# Nanobody replacements at the surface of a Yersinia HPt domain

The target is an HPt domain-containing protein from Yersinia.

Target sequence: MSDSSFNARFYASVRDYLGRIEEMITQGDLATAQKTGHKMLGLCQLFGTPEQVALCEELENARDLSHLQQTLSRFYAQIDNTEV

Starting nanobody, numbered sequentially rather than by an antibody scheme: DVQLVESGGGLVNPGGSLRLSCAASGRTISDLAMGWFRQAPGKEREFVVAIYDDRTFFDAVSLEGRFTISRDNAKNTVYLQINSLRPEDTAVYYCASASIRRGRGDNIADNFDYWGQGTLVTVSS

This is the structural model for those sequences.
Amino acid sequence: MSDSSFNARFYASVRDYLGRIEEMITQGDLATAQKTGHKMLGLCQLFGTPEQVALCEELENARDLSHLQQTLSRFYAQIDNTEV
Amino acid sequence: DVQLVESGGGLVNPGGSLRLSCAASGRTISDLAMGWFRQAPGKEREFVVAIYDDRTFFDAVSLEGRFTISRDNAKNTVYLQINSLRPEDTAVYYCASASIRRGRGDNIADNFDYWGQGTLVTVSS
């Protein structure tokens, strides 16, 4: 049904959200990073895997910037291993 | 509770164009994922395109540059512009919406909560 172009657009979008969260960590902006995680949740609920949905939930509920960074690193690893 | 009403279907010659409309009520479309699906006679319903957070996701067939999705938030309406129509584009086109929710189904269509009645596009062969 979907092809590699669809998957590339999906993962590009996920990486774009993650890059925005990296910037928000640099700025110390936990609240905006959590809101970005909530938007990512909507995207991953439509097109992502259950693991990606769970990672988005962790981002939107992150306790502090350290938790954000740890979750972000795991998310990058997950998509690097999943994207072909 | 969301209600979706499609319009704009009809009979067209190959190479022609149509613009389908999906008028939404009950919720503001900027808060939703909006999508188009189509079902040809005797075929399974297939995903065409979705728009979420100003990002657009086409199925592979749609990436040939013939389909364009857009939103008019003031009219709470989503459009699907279909250019260079081919006989294989003949189908009932469905508008669908989804809100953010936890968990998801295996099929993309299962992740959409509300559906319109459909509008028929017929391309003469």

All structures and binding outcomes here are computed predictions, and none comes from an experiment.

## Aromatic contacts of CDR2 and CDR3

The first design, Phe57Tyr/Arg102Asn/Ile108Phe, is predicted to bind better than the starting nanobody and becomes the working design. Tyr57 keeps the old ring's contacts with target Phe6, Arg9, Phe10, Ser13, Leu43 and Phe47, and adds a hydrogen bond to Ser13. Phe108 reaches target Phe6 as well as Phe47, while position 102 still only grazes target Gln45. The added hydroxyl and the larger nonpolar surface are both plausible contributors.

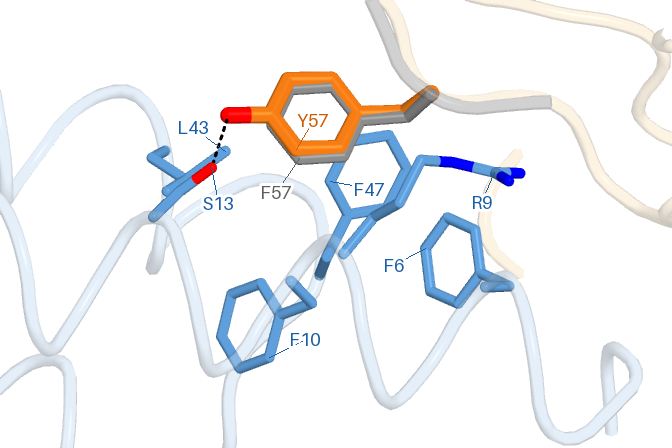
Phe57Tyr with target Phe6, Arg9, Phe10, Ser13, Leu43 and Phe47, showing the old side chain in gray, the new in orange and the target in blue. Here and below, any dashes link polar atoms that lie close in one sampled model; the discussion ignores those that don't recur across predictions.

Tyr52Phe/Phe58Thr/Arg101Lys greatly underperforms the working design in silico. In CDR2, Phe52 still lies against target Lys39, Gly42 and Leu43, but has no hydroxyl to bond with the Lys39 backbone. Position 58 stays marginal, and the backbone of Lys101 gains a hydrogen bond to target Gln45. The missing hydroxyl may matter, although binder Asp59 also loses its bonds to target Ser2 and Asp3.

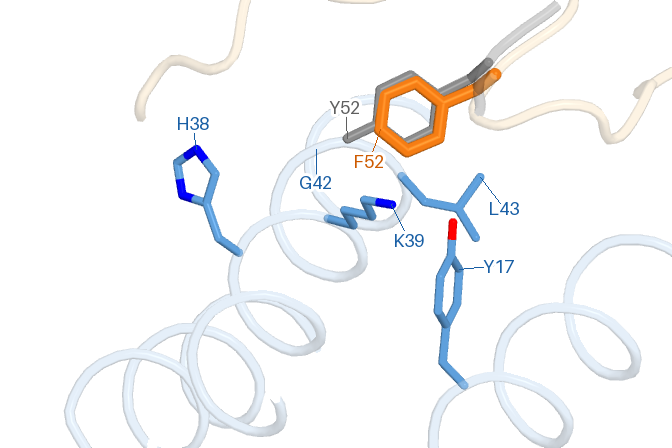
Tyr52Phe with target Tyr17, His38, Lys39, Gly42 and Leu43.

## Polar contacts around target Asp16 and Leu46

Arg55Tyr/Asn111Ser is expected to hurt considerably. Tyr55 hydrogen-bonds to target Asp16 and Arg20, but gives up the arginine's salt bridge with Asp16. In CDR3, Asn111 bonds to the backbone of target Gln45 and Leu46, whereas the shorter serine makes no lasting contact. The pose shifts, and either loss could be responsible.

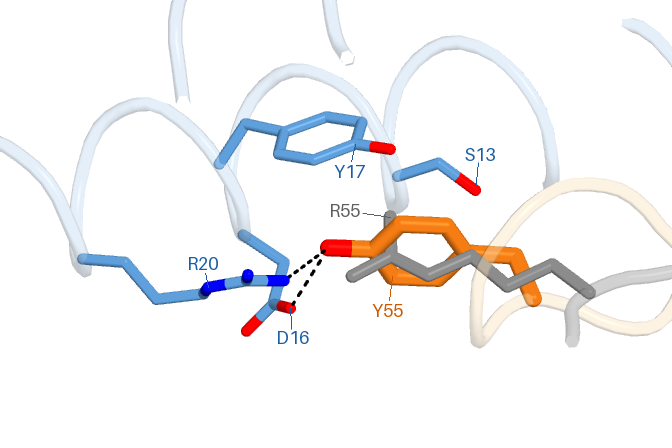
Arg55Tyr with target Ser13, Asp16, Tyr17 and Arg20.

Ala33Leu/Asp53Gln/Asn111Met gives a much poorer predicted binder, with no reliable placement on the target. In the working design, Ala33 of CDR1 touches target Leu46, and Asp53 of CDR2 bonds to target Tyr17 and pairs with Lys39. Leucine may crowd the first site, glutamine removes the charge at the second, and methionine cannot reproduce the hydrogen bonds of binder Asn111.

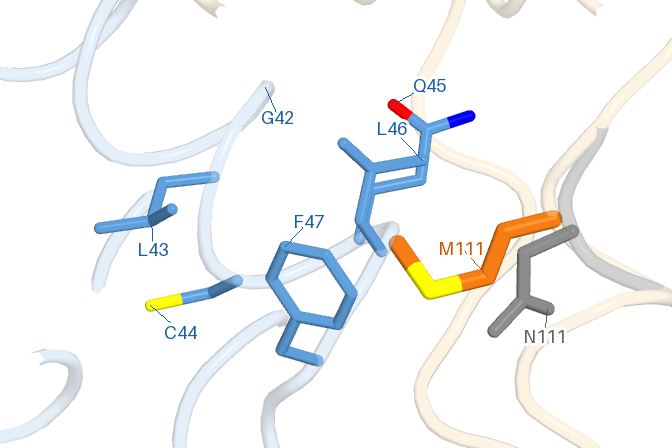
Asn111Met, laid onto the working design's pose, with target residues Gly42 to Phe47.

## The face around target Ser13 and Leu43

With Thr56Pro/Tyr57Phe/Phe108Ile, predicted binding is far worse. Phe57 loses the hydrogen bond to target Ser13 and the contact with target Phe47. Ile108 still reaches target Phe6 and Phe47, and Pro56, like the threonine, only brushes target Arg9. Backbone bonds from binder Asp59 and Val61 to the target's N-terminal stretch also disappear, possibly because proline constrains CDR2 or the ring at 57 sits differently.

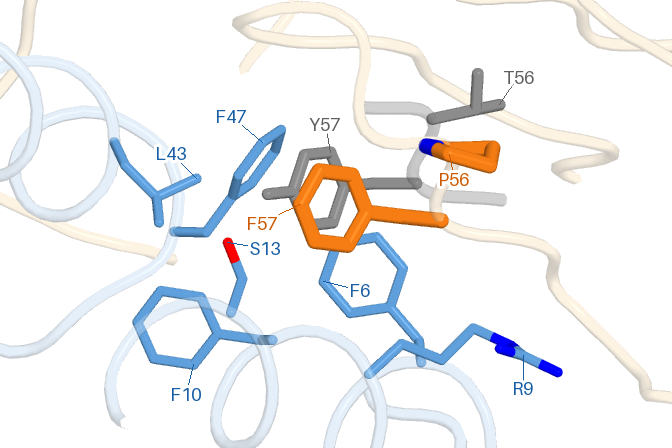
Tyr57Phe and Thr56Pro with target Phe6, Arg9, Phe10, Ser13, Leu43 and Phe47.

Tyr57Phe/Arg101Asn/Arg104Lys also underperforms by a wide margin in silico. Phe57 keeps the ring contacts but not the bond to target Ser13, and position 101 remains peripheral. Lys104 loses the arginine's hold on target Phe47 and Gly48. The same backbone bonds from binder Asp59 and Val61 vanish without any proline, suggesting that the Tyr57 hydroxyl helps position this segment.

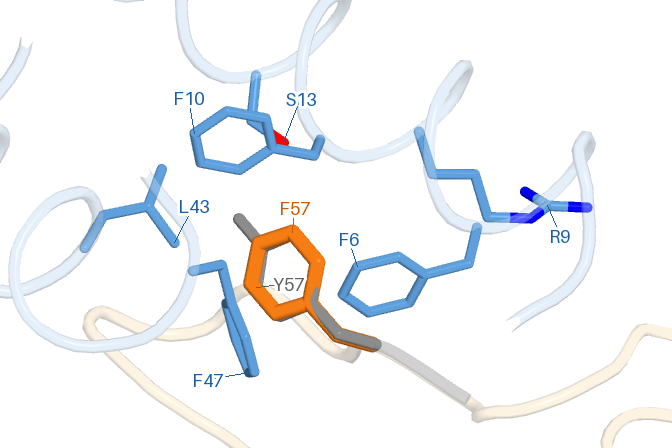
Tyr57Phe with target Phe6, Arg9, Phe10, Ser13, Leu43 and Phe47.

Tyr52Leu/Tyr57Asn/Asp59Glu is predicted to bind far worse, and its pose is uncertain. The design removes both CDR2 rings that cover target Leu43, along with their hydroxyl bonds to target Lys39 and Ser13. It also lengthens the side chain that bonds to target Ser2. Smaller residues at 52 and 57 probably leave this largely nonpolar surface poorly covered.

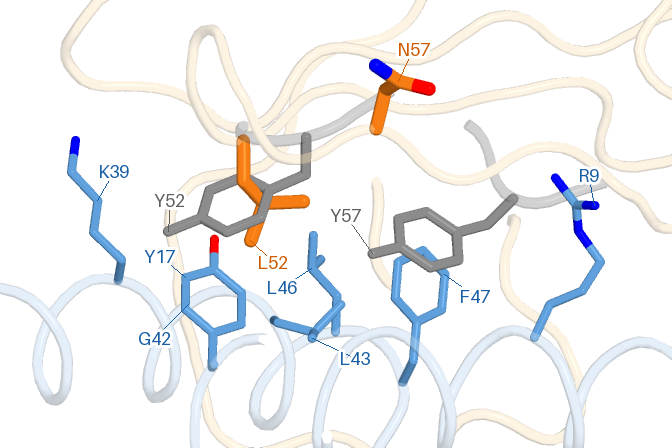
Tyr52Leu and Tyr57Asn with target Arg9, Tyr17, Lys39, Gly42, Leu43, Leu46 and Phe47.

A large drop in predicted binding follows Tyr52Arg/Arg55Ser/Arg101Ile, again without a dependable pose. Arginine at 52 would put a positive charge where the ring rests against target Lys39, and serine at 55 cannot form the salt bridge with target Asp16. Binder Arg101 has little contact to lose, so the CDR2 replacements are the likelier causes.

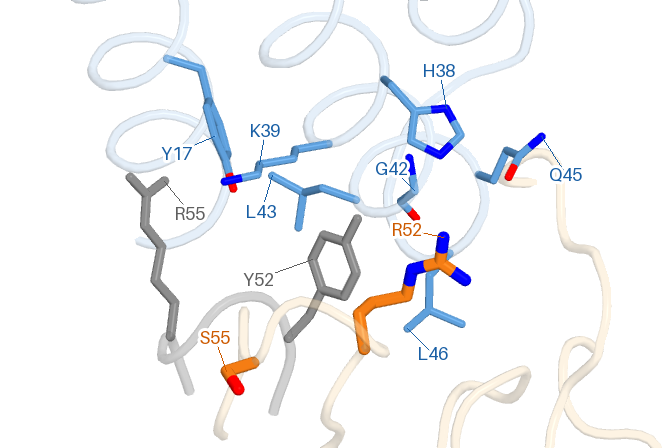
Tyr52Arg and Arg55Ser with target Tyr17, His38, Lys39, Gly42, Leu43, Gln45 and Leu46.

## The patch around target Phe6 and Phe47

Tyr57Trp/Ile100Val/Phe108Ile is expected to hurt severely, and the complex cannot be modelled with confidence. Tryptophan remains aromatic, but it may be too bulky for the tyrosine's site and lacks the hydroxyl that meets target Ser13. Isoleucine removes the ring facing target Phe6 and Phe47, while valine trims a CDR3 residue that only skims target Gln45.

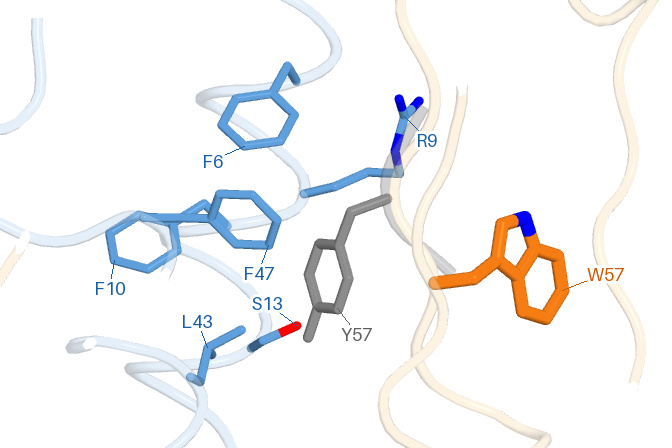
Tyr57Trp, laid onto the working design's pose, with target Phe6, Arg9, Phe10, Ser13, Leu43 and Phe47.

The design carrying Arg55His/Arg101Asn/Phe108Val is a far poorer predicted binder and finds no convincing orientation. Histidine is shorter than arginine and mostly neutral, making it a weak partner for target Asp16. Valine offers target Phe6 and Phe47 much less surface than phenylalanine does. Either could outweigh the change at peripheral binder position 101.

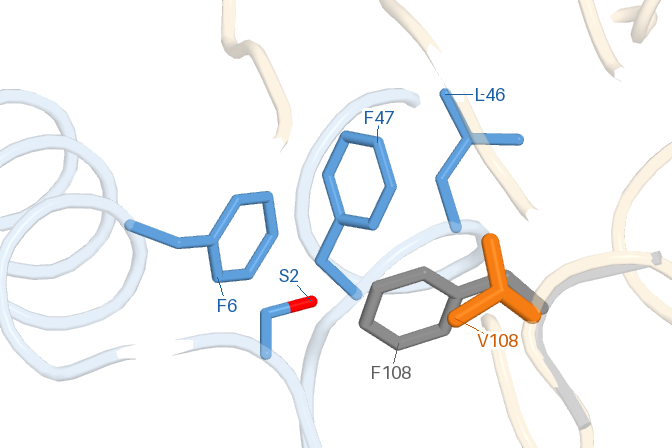
Phe108Val, laid onto the working design's pose, with target Ser2, Phe6, Leu46 and Phe47.

In silico, Asp59Glu/Asn102Thr/Phe108Thr falls far short of the working design and leaves the pose unresolved. Threonine at 108 would set a small polar group against target Phe6 and Phe47. The longer glutamate may disturb the contacts of binder position 59 with target Ser2 and Asp3, while Asn102 has only a glancing contact with target Gln45 to give up.

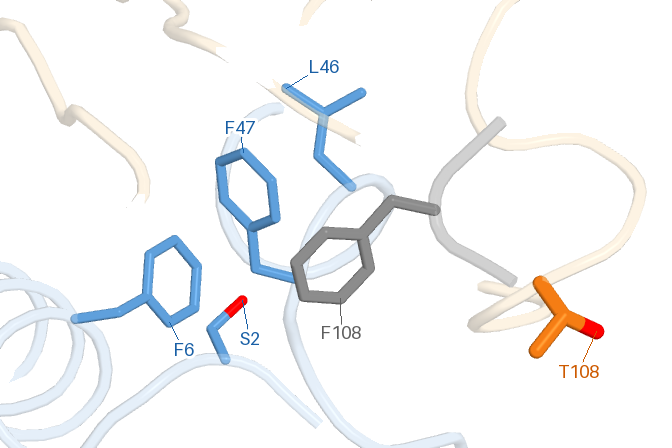
Phe108Thr, laid onto the working design's pose, with target Ser2, Phe6, Leu46 and Phe47.

## CDR2 from target Lys39 to the N-terminus

Tyr52Lys/Tyr57Ser/Ile100Pro is predicted to bind much worse, with no trustworthy pose. Lysine would bring like charge to target Lys39, and serine keeps a hydroxyl but lacks the ring that spans target Phe6, Phe10 and Leu43. Proline may also reshape CDR3 near target Gln45. The result is consistent with a preference for tyrosine at both CDR2 positions.

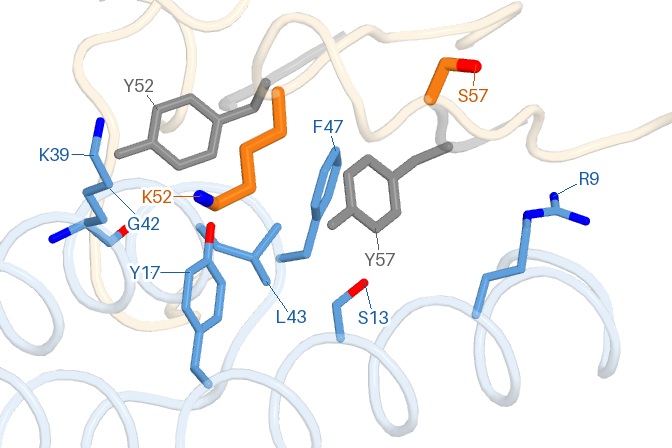
Tyr52Lys and Tyr57Ser, laid onto the working design's pose, with target Arg9, Ser13, Tyr17, Lys39, Gly42, Leu43 and Phe47.

Arg55Lys/Asp59Asn outperforms the working design in silico and takes its place. Lys55 keeps the salt bridge with target Asp16 and remains near target Arg20, but loses the arginine's contacts with target Ser13 and Tyr17. Asn59 preserves the bonds to target Ser2 and Asp3. The contacts do not explain the gain, though removing a negative charge near Asp3 may contribute.

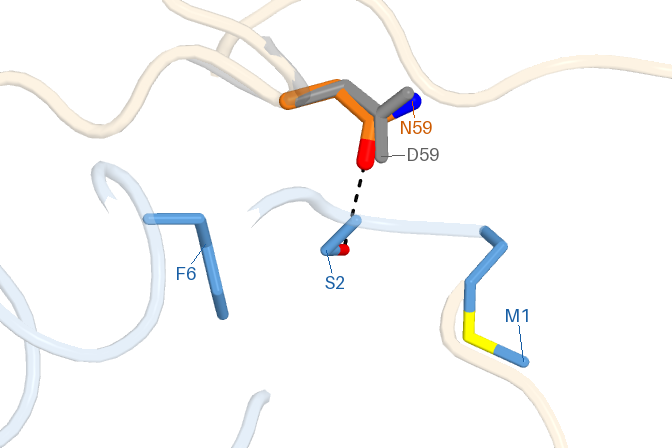
Asp59Asn with target Met1, Ser2 and Phe6.

## CDR3 and the surface around target Gln45

Ala50Ile/Asn102Arg/Phe108Leu is expected to hurt, though less than the earlier setbacks. Ile50 in CDR2 makes fuller contact with target Phe47, and Arg102 gains a salt bridge with target Glu57. Leu108, however, trades target Phe6 for Leu46. The binder's framework Phe47 loses touch with target Phe47, and bonds from binder Asn59 and Arg104 to the target backbone disappear. The new contacts apparently do not offset these losses.

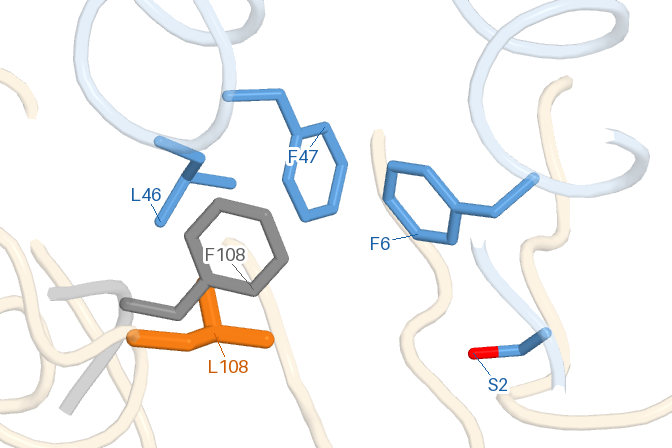
Phe108Leu with target Ser2, Phe6, Leu46 and Phe47.

Thr56Ser/Ser99Asp/Phe112Leu yields a much poorer predicted binder. Binder positions 56 and 99 lose their faint contacts with target Arg9 and Gln45, respectively, and Leu112 scarcely reaches target Leu46, against which the phenylalanine rests. The pose moves, and bonds to target Asp3 are lost. The ring at 112 may support the binder's orientation, although the new charge at 99 could also disturb CDR3.

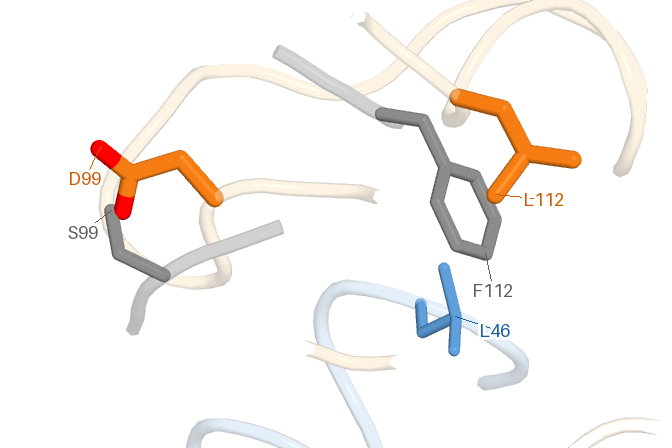
Phe112Leu and Ser99Asp with target Leu46.

For Asp53Asn/Phe108Asn/Asn111Ser, the prediction is far worse binding and no credible pose. Asn53 lacks the charge that pairs with target Lys39, and Asn108 would offer an amide to the nonpolar target Phe6 and Phe47. Ser111 is probably too short to bond to the backbone of target Gln45 and Leu46, as in its earlier appearance.

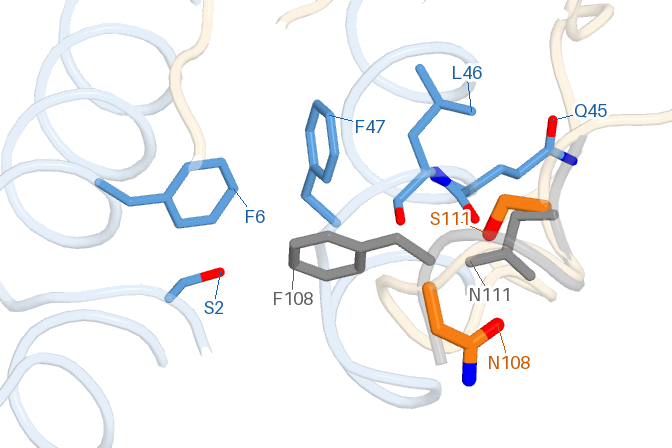
Phe108Asn and Asn111Ser, laid onto the working design's pose, with target Ser2, Phe6, Gln45, Leu46 and Phe47.

Gly103Glu/Arg104Thr/Gly105Ser is expected to help and becomes the working design. Arg104 touches target Gln45 and bonds to the Gly48 backbone, whereas Thr104 bonds to the Gln45 backbone and also nestles against target Thr49, Pro50 and Val53. Glu103 makes only light contact and Ser105 nothing steady, but binder Asn102 gains a hydrogen bond to target Glu57. Threonine's hydroxyl and methyl seem suited to this mixed surface, and replacing the glycines may stiffen the loop.

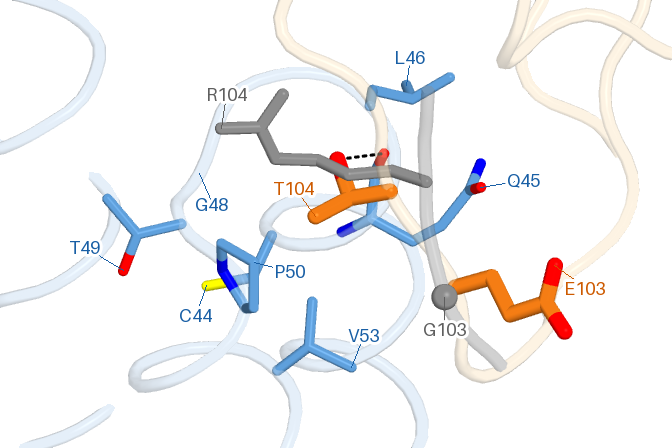
Arg104Thr and Gly103Glu with target Cys44, Gln45, Leu46, Gly48, Thr49, Pro50 and Val53.

## The resulting interface

The best design overall carries Phe57Tyr/Arg102Asn/Ile108Phe, Arg55Lys/Asp59Asn and Gly103Glu/Arg104Thr/Gly105Ser. It is predicted to bind far better than the starting nanobody, and its interface is modelled with confidence.

Final sequence: DVQLVESGGGLVNPGGSLRLSCAASGRTISDLAMGWFRQAPGKEREFVVAIYDDKTYFNAVSLEGRFTISRDNAKNTVYLQINSLRPEDTAVYYCASASIRNETSDNFADNFDYWGQGTLVTVSS

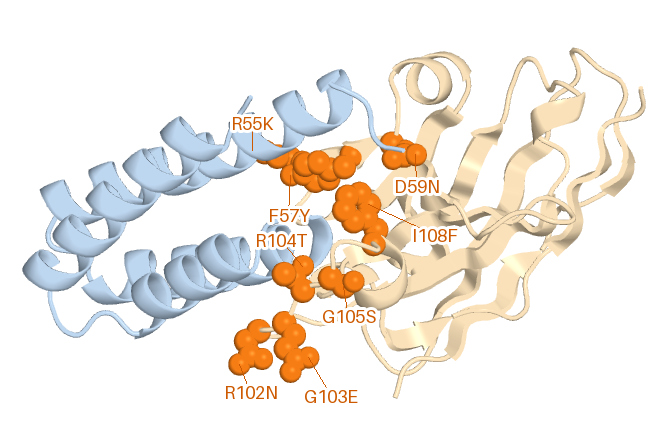
The final complex, with the target in pale blue, the binder in pale orange and side chains that differ from the start as orange spheres.

Because every design combines replacements, the preferences at individual positions are inferences. The predictions favor aromatic cover for target Phe6, Leu43, Leu46 and Phe47, supplied by binder Tyr52, Tyr57, Phe108, Phe112 and framework Phe47, with a small Ala33 beside Leu46. Tyrosine suits 52 and 57 because its hydroxyl also reaches the target, at the Lys39 backbone and Ser13, respectively.

Around this core, the predictions favor matched charges: binder Asp53 for target Lys39 and Arg20, a long positive side chain at 55 for target Asp16, and framework Glu64 opposite target Arg9 in the final model. Compact, neutral hydrogen-bonding residues suit the remaining sites, with binder Asn59 at target Ser2, Asn102 at Glu57, Thr104 at Gln45 and Asn111 at the Gln45 and Leu46 backbone.

The predictions argue against replacing either CDR2 tyrosine, especially with a positive residue next to target Lys39, and against shrinking the rings at binder positions 108 and 112. They also disfavor removing the charge at 53 or 55, lengthening 59 to glutamate, or giving up the amide at 111.